Side-chain replacements in an antibody Fv against a Pop8-like protein

The starting design is an antibody Fv that sits across strands and adjoining loops of its target, a ribonuclease P/MRP subunit Pop8-like domain-containing protein from Ceratobasidiaceae. All structures and changes in binding are predictions, not measurements.

Target sequence: MSKAKSRTLESPYHYIFLEVSPPTEHLSLRYAIQKALQQTFGITRAGIAVDILSEEGDSVVIRVVSEDAKYVVSALPTWSNPTMRVLKETPFLPSGDIIDE

Starting design: VH: EVQLQESGPSLVKPSQTLSLTCSVTGDSITRGRQSWIRKFPGNKLEYMGYITPFGITLYHPSLKSRISITRDTSKNQHYLQLSSVTTEDTATYYCANGQLEYWGEGTLVTVSA VL: DIVLTQSPATLSVTPGDSVSLSCRASQSVGNHLHWYQQKSHESPRLLIKYATTLMSGIPSRFSGSGSGTDFTLSINSVETEDFGMYFCQQSKGYPFTFGGGTKLEIK

Predicted structure:
């Protein structure tokens, strides 16, 4: 059993801000993310859980488990249709303006 | 229909800061990126930079030390500031939305002593 | 920076002629190439996005083709309202860049 940490905060998630061109609907975007991971790191990393939190035009916010962020940030820019550009990666929870619903 | 309109001074002295406002009607500036483009004498266009729906800014590398793009979502406006201007910054300045589907009318800014 | 080279710089034609305007990229931009028209004293107008997609309200005499590095804007049977400047713009790589333009003028 891992020990509880009483004075240390660790973000379980990283939030990645993307620019997706052309604007791509939710299911197609999820497929593109999965395939970019698979082509870069193989089938094991294609199973990385990626939550699409918000889409506004070509701007997208996704959430991943913190240890997976490095793989996602490395893989997504390699995909070409749609292109996925990483604008920012942060362990800090986005403002309520960004999280729809 | 989406409409954009630039406003600000048409004459700026060298070394001063150029400040422009883009007022947007017909859609929220939070639905797509909001861009600034300028057209130099001689018909050369430069994509200066943009602000995303989530407040993230990207700037042309040659302007990075002098440019600031900000917004006020409650007024549906975004702003361009360009510091330390020279006569080479004389241009017509446009704001545009999204993937540049709608453009403002443009405003000529002259930098002159 | 991705350089876009437009040719010719000026194209003089008579209304009714069909024309093609070229845009060549210094490296592949895939289909992330867009075409704009700018008439005198007006703002640029997006004609074609993503190389081939004609924008709503743009006459069907305009069409775009190409991918990668070589792109063409075609105008079938030029009308008097078509005279002006035409620019290509890429959105594949940052900074986004424009071509130097082609002036379409009456002969």
């Amino acid at each position: 059993m891992s020990k509880a940490k009483s004075r240390t905060l660790e973000s379980p998630y990283h939030y990645i801000f993307l620019e997706v061109s052309p604007p791509t609907e939710h299911l197609s975007l999820r497929y593109a993310i999965q395939k970019a991971l698979q082509q870069t790191f193989g089938i094991t990393r294609a199973g990385i859980a990626v939550d699409i939190l918000s889409e506004e035009g070509d701007s997208v916010v996704i959430r991943v488990v913190s240890e997976d962020a490095k793989y996602v940030v490395s893989a997504l820019p390699t995909w070409s249709n749609p292109t996925m550009r990483v604008l920012k990666e942060t362990p800090f929870l986005p403002s309520g303006d960004i999280i729809d619903e | 229909e989406v409409q954009l309109q630039e406003s600000g001074p048409s004459l700026v002295k060298p070394s001063q800061t150029l400040s422009l406002t883009c007022s947007v009607t017909g859609d929220s500036i939070t639905r797509g990126r909001q861009s600034w483009i300028r057209k130099f004498p001689g018909n050369k266009l430069e994509y200066m930079g943009y602000i995303t729906p989530f407040g993230i800014t990207l700037y042309h590398p040659s302007l990075k030390s002098r440019i600031s793009i900000t917004r006020d979502t409650s007024k549906n406006q975004h702003y361009l500031q360009l510091s330390s201007v020279t006569t080479e910054d004389t241009a017509t300045y446009y704001c545009a939305n999204g993937q540049l589907e709608y453009w403002g009318e443009g405003t000529l800014v002259t930098v002159s002593a | 920076d991705i350089v876009l080279t437009q040719s010719p710089a000026t194209l003089s034609v008579t209304p009714g002629d069909s024309v093609s305007l070229s845009c060549r990229a210094s490296q592949s931009v895939g289909n992330h190439l867009h075409w704009y028209q700018q008439k005198s004293h007006e703002s640029p107008r997006l004609l074609i996005k993503y190389a081939t997609t004609l924008m709503s309200g743009i006459p069907s005499r305009f069409s775009g083709s190409g991918s990668g590095t070589d792109f063409t804007l075609s105008i079938n049977s030029v009308e008097t309202e078509d005279f002006g400047m035409y620019f290509c713009q890429q959105s594949k790589g940052y900074p986004f860049t424009f071509g130097g333009g082609t002036k379409l003028e009456i002969k």

Numbering is sequential along each chain; residues marked heavy or light belong to the antibody. In CDR-H2, heavy Phe54 lies against target Phe17, Val60, Val61 and their neighbours, while heavy Tyr50 hydrogen-bonds to target Glu19. In CDR-H1, heavy Arg33 forms salt bridges with target Glu19 and Asp58. The light chain meets target Ser21, Pro22, Thr83 and Arg85.

Round 1. With heavy Thr57→Ile, light Asn31→Glu and light Ser91→Asp, predicted binding improves. None of the new side chains holds a steady contact, so the cause is unclear. Elsewhere, heavy Phe54 gains target Glu55, and light Tyr50 gains a hydrogen bond to target Ser21. This variant becomes the working design.

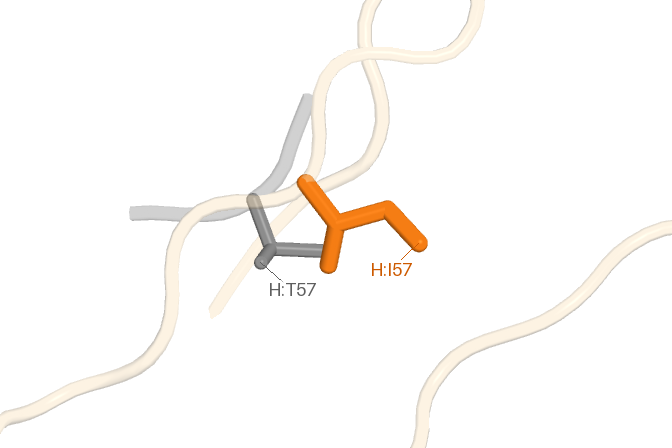
Heavy Thr57→Ile, old side chain gray and new orange, with no target residue (blue in other close-ups) near enough to draw. In every panel, a dashed line is a polar contact in that particular model; a bond that most other predictions lack is treated as absent in the text.

Round 2. The variant with heavy Arg33→Lys, Pro53→Leu and Phe54→Leu is predicted to perform far worse than the working design. It cannot be placed reliably on the target. Lysine keeps the charge but may not bridge target Glu19 and Asp58 as arginine does, and leucine lacks the broad face of heavy Phe54.

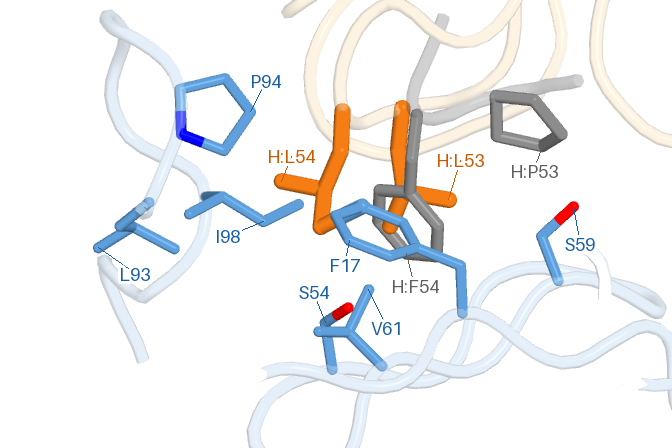
Heavy Phe54→Leu and Pro53→Leu near target Phe17, Ser54, Ser59 and Val61.

Round 3. The binder is altered by heavy Thr52→Leu and light Tyr94→Asp. Its modelled grip is greatly loosened, and its position becomes uncertain. Heavy Thr52 only grazes target Glu19, Ser59 and Leu87, but there may be no room for a larger residue. Light Tyr94 brushes target Arg85; offering that arginine an acid does not rescue the pair.

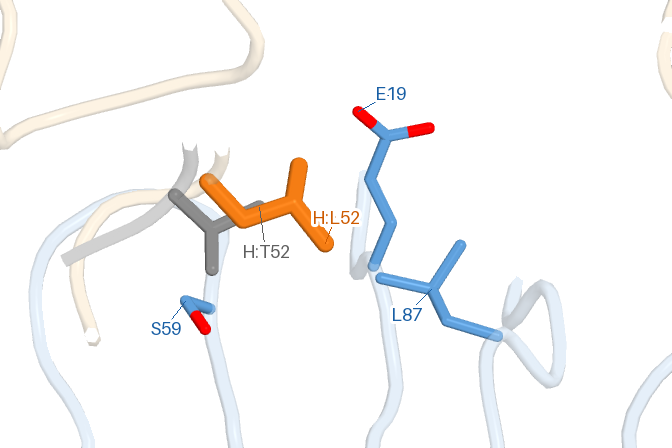
Heavy Thr52→Leu beside target Glu19, Ser59 and Leu87.

Round 4. The computed effect of light Tyr50→Leu and Tyr94→Glu is strongly detrimental, leaving no dependable binding geometry. Light Tyr50 rests on target Pro22 and hydrogen-bonds to Ser21, and leucine offers neither ring nor hydroxyl. The acid at light 94 may share the blame.

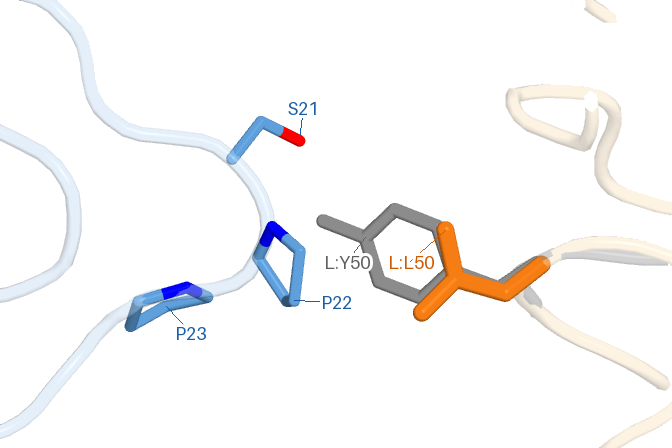
Light Tyr50→Leu, laid onto the earlier pose, near target Ser21, Pro22 and Pro23.

Round 5. Predicted binding with heavy Pro53→Ala, Ile56→Val and Leu58→Val resembles that of the working design, which stays unchanged. Heavy Ala53 touches target Glu56 and Ser59 more faintly than proline. Heavy Val56 gives up target Lys88 but keeps Phe17 and Leu87, and heavy Val58 still reaches Leu87. These positions seem to tolerate smaller nonpolar residues.

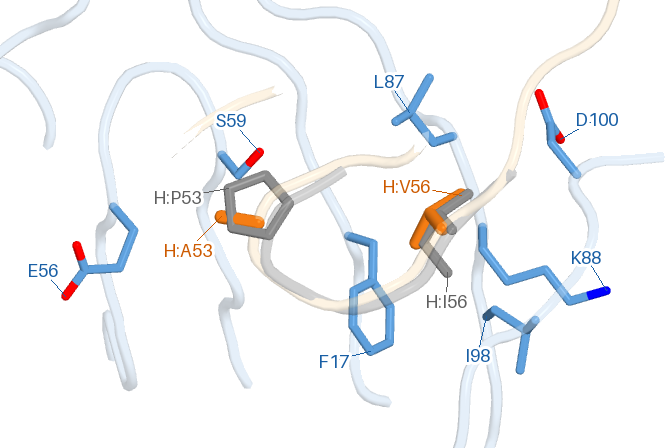
Heavy Ile56→Val and Pro53→Ala near target Phe17, Glu56, Ser59 and Leu87.

Round 6. With heavy Tyr50→Arg, heavy Leu58→Phe and light Tyr94→Phe, predicted binding suffers badly. No trustworthy arrangement emerges. In the working design, heavy Tyr50 hydrogen-bonds to both target Glu19 and Arg85; an arginine could suit the first but repel the second. Phenylalanine at heavy 58 may also crowd target Leu87.

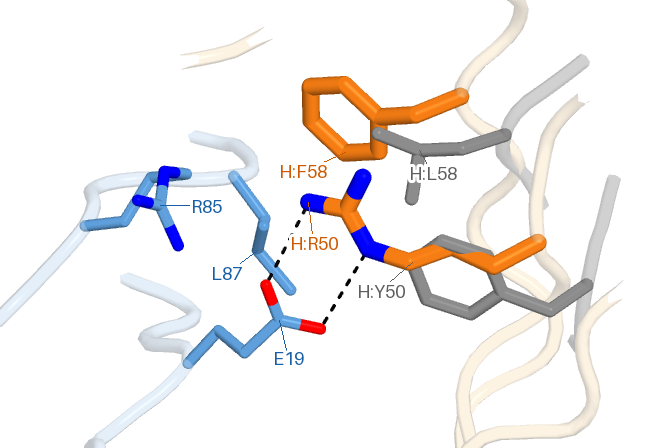
Heavy Tyr50→Arg and Leu58→Phe beside target Glu19, Arg85 and Leu87.

Round 7. The variant with heavy Thr30→Ala and Phe54→Ile is expected to perform far worse than the working design, and its placement is unresolved. Heavy Thr30 merely skims target Glu56, so suspicion falls on heavy 54. Branched isoleucine probably cannot reproduce the ring's fit against target Phe17 and Val61.

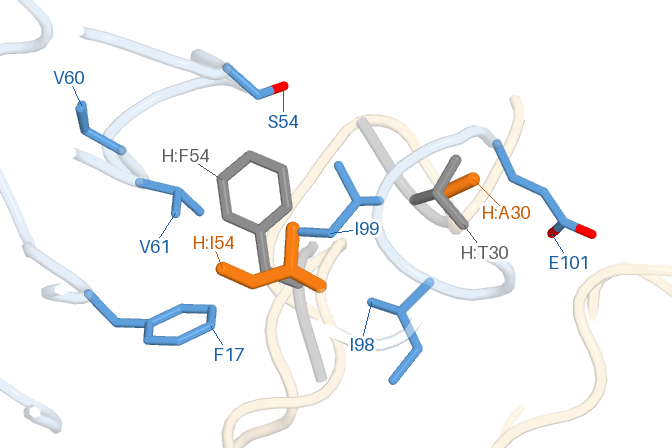
Heavy Phe54→Ile and Thr30→Ala, laid onto the earlier pose, with target Phe17, Val60 and Val61.

Round 8. Heavy Thr52→Pro and Gly55→Ile alter CDR-H2. The modelled grip is much weakened, with no settled orientation. Both original residues touch the target only lightly, heavy Gly55 at target Ile98. Adding proline and removing glycine both restrict the backbone, which may distort the turn presenting heavy Phe54.

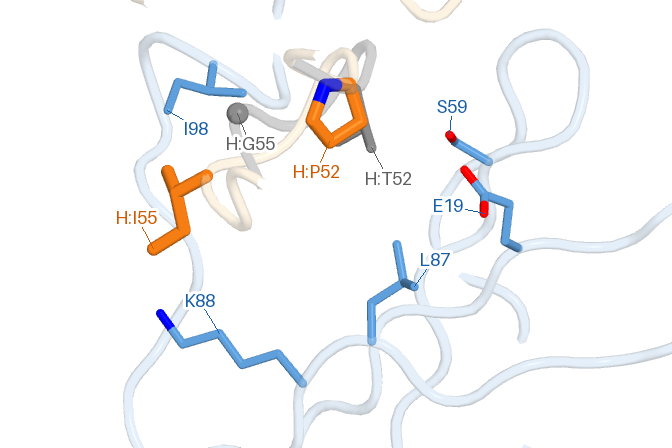
Heavy Gly55→Ile and Thr52→Pro, laid onto the earlier pose, near target Glu19, Leu87 and Ile98.

Round 9. The predicted effect of heavy Arg33→Ser, Phe54→Leu and Ile56→Leu is severely detrimental. The complex is too uncertain to read. Serine cannot form the salt bridges to target Glu19 and Asp58, and both leucines change residues that cover target Phe17. Any of these could contribute.

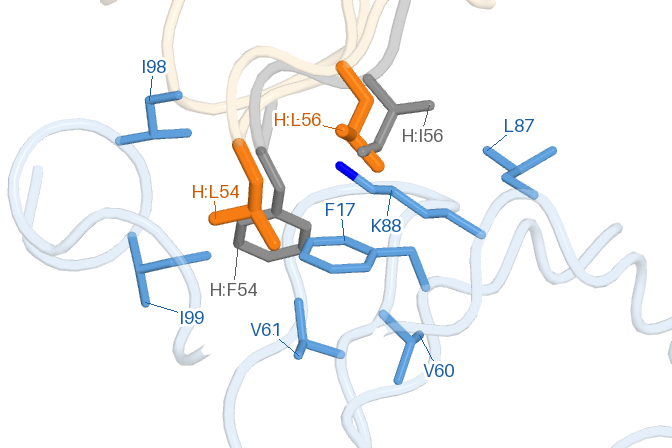
Heavy Phe54→Leu and Ile56→Leu, laid onto the earlier pose, near target Phe17, Val61 and Leu87.

Round 10. Computed binding with heavy Thr30→Ile and light Tyr50→Val trails far behind that of the working design, and no credible fit is found. Heavy 30 is peripheral, whereas valine at light 50 removes the ring on target Pro22 and the hydroxyl near Ser21. As in round 4, losing this tyrosine is a plausible cause.

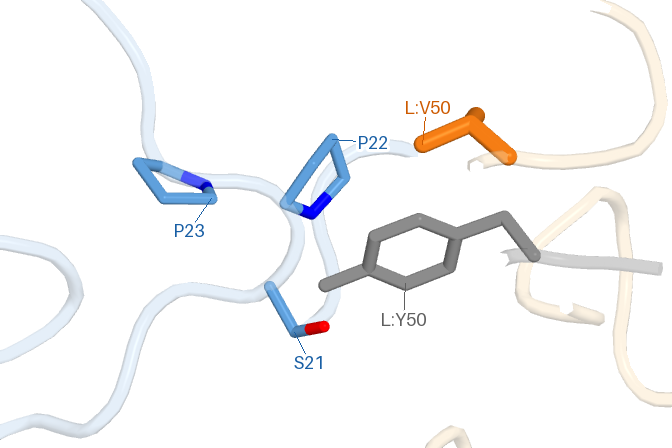
Light Tyr50→Val beside target Ser21, Pro22 and Pro23.

Round 11. With heavy Pro53→Ala, light Gly30→Leu and light Tyr94→Phe, predicted binding improves, and all three are carried forward. Light Leu30 newly brushes target Ser80 and Thr83, and light Phe94 still grazes Arg85, suggesting the hydroxyl is dispensable. Heavy Ala53 keeps target Glu56 but not Ser59. Heavy Arg31 gains a salt bridge to target Glu56, while heavy Ile56 loses Lys88. The credit cannot be apportioned.

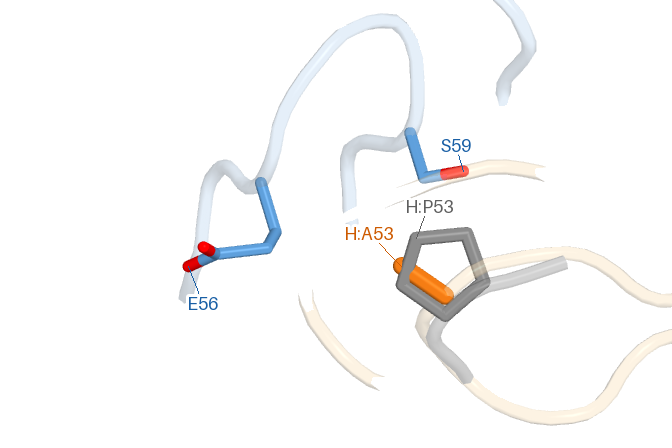
Heavy Pro53→Ala beside target Glu56 and Ser59.

Round 12. The variant with heavy Gly55→Tyr, light Leu30→Ile and light Phe94→Leu is predicted to perform worse than the working design. Light Ile30 and Leu94 press more closely on target Ser80 and Arg85, respectively. However, the backbone hydrogen bond that heavy Gly55 now makes to target Ile98 disappears, as do heavy Ile51's contact with Asp97 and heavy Tyr50's bond to Arg85. These losses seem to outweigh the gains.

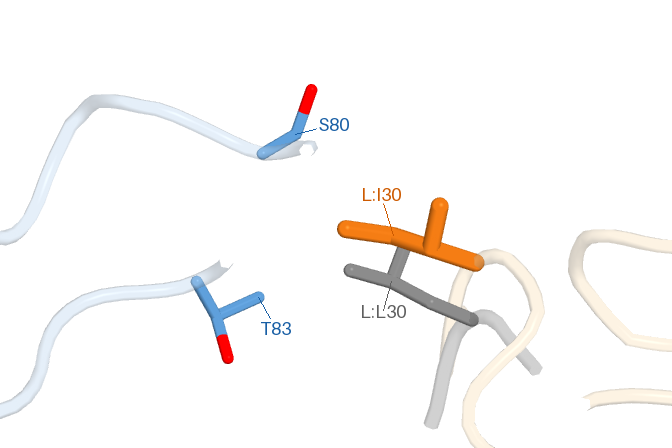
Light Leu30→Ile near target Ser80 and Thr83.

Round 13. The binder is altered by heavy Ile51→Leu, Ile57→Met and Tyr59→Thr. Its expected grip is greatly loosened. In the working design these residues hold the target's C-terminal tail: heavy Ile51 meets Asp97, heavy Tyr59 meets Ile99, and heavy Ile57 lies against Ile98 and Ile99, with backbone hydrogen bonds to Ile98 and Asp100. All these contacts vanish. Isoleucine favors an extended backbone, which may support this strand-like pairing.

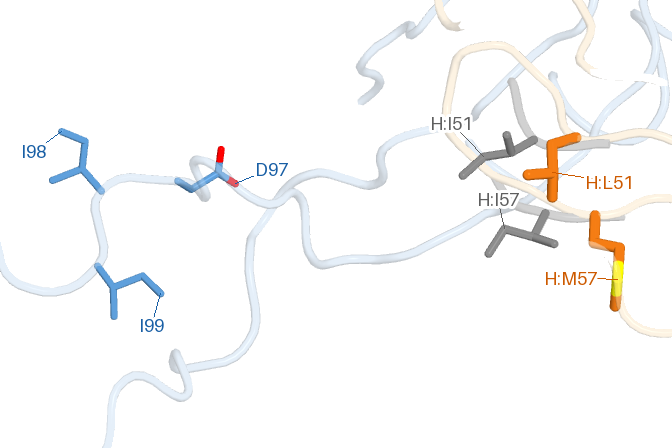
Heavy Ile57→Met and Ile51→Leu near target Asp97, Ile98 and Ile99.

Round 14. The computed effect of heavy Gly32→Ala and Leu58→Val is favorable, and both enter the working design. Heavy 32 has no steady contact before or after, and heavy Val58 trades packing against target Leu87 for a faint touch on Asp100. The contacts do not explain the gain, though alanine might steady CDR-H1.

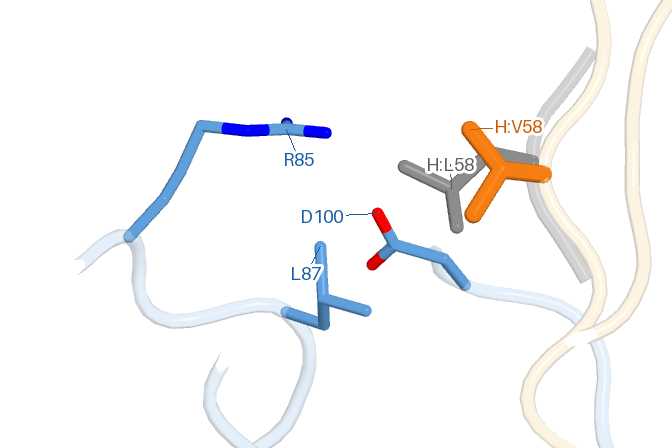
Heavy Leu58→Val near target Arg85, Leu87 and Asp100.

Round 15. Predicted binding with heavy Thr52→Leu, heavy Phe54→Tyr and light Phe96→Leu falls far short of the working design's. The binder's position is again undefined. Tyrosine keeps the ring at heavy 54 but may bury a hydroxyl unfavorably. Leucine at heavy 52 repeats a suspect from round 3, and light Phe96 only skirts target Glu19 and Arg85.

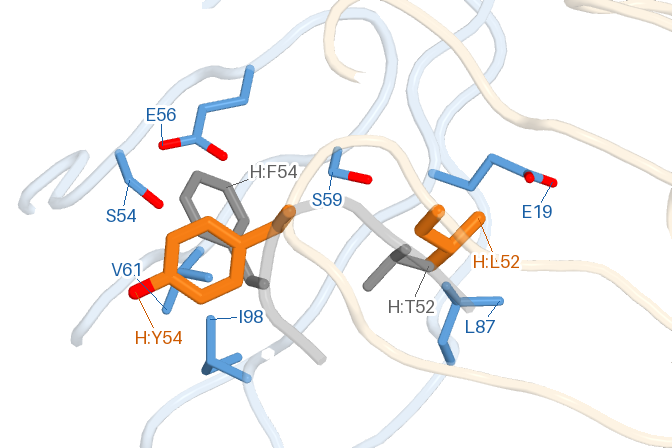
Heavy Phe54→Tyr and Thr52→Leu near target Glu19, Ser54, Ser59 and Val61.

Round 16. With heavy Arg33→Trp, heavy Ile57→Leu and light Tyr50→His, modelled binding suffers heavily, and no reliable complex results. Tryptophan lacks the charge for target Glu19 and Asp58, leucine may disturb the tail pairing, and shorter histidine may miss target Ser21.

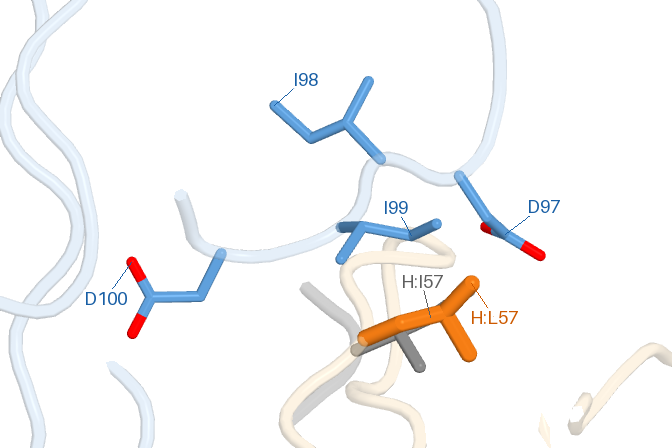
Heavy Ile57→Leu, laid onto the earlier pose, beside target Asp97, Ile98, Ile99 and Asp100.

The best design is that of round 14, carrying heavy Gly32→Ala, Pro53→Ala, Thr57→Ile and Leu58→Val, and light Gly30→Leu, Asn31→Glu, Ser91→Asp and Tyr94→Phe. It is predicted to bind far better than the start, with moderate confidence in its interface.

Final design: VH: EVQLQESGPSLVKPSQTLSLTCSVTGDSITRARQSWIRKFPGNKLEYMGYITAFGIIVYHPSLKSRISITRDTSKNQHYLQLSSVTTEDTATYYCANGQLEYWGEGTLVTVSA VL: DIVLTQSPATLSVTPGDSVSLSCRASQSVLEHLHWYQQKSHESPRLLIKYATTLMSGIPSRFSGSGSGTDFTLSINSVETEDFGMYFCQQDKGFPFTFGGGTKLEIK

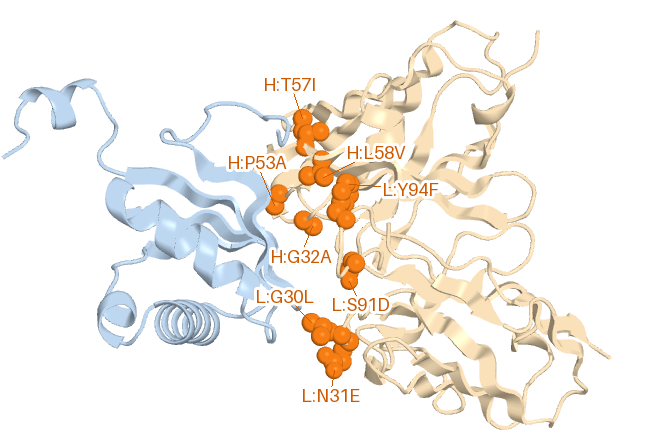
The final complex, target pale blue and binder pale orange, with side chains that differ from the start as orange spheres.

Because replacements always came in groups, single-position preferences are inferences. The predictions favor phenylalanine at heavy 54 against target Phe17 and Val61, arginine at heavy 33 for Glu19 and Asp58, and tyrosines at heavy 50 for Glu19 and Arg85 and at light 50 for Ser21 and Pro22. They favor holding the target's tail with heavy Ile51, Gly55, Ile57 and Tyr59, assisted by a framework salt bridge from heavy Arg71 to target Asp97. Small nonpolar residues suit heavy 53 and 58. The changes to avoid are replacing those anchors, even conservatively, putting leucine or proline at heavy 52, adding bulk at heavy 55, and placing an acid at light 94.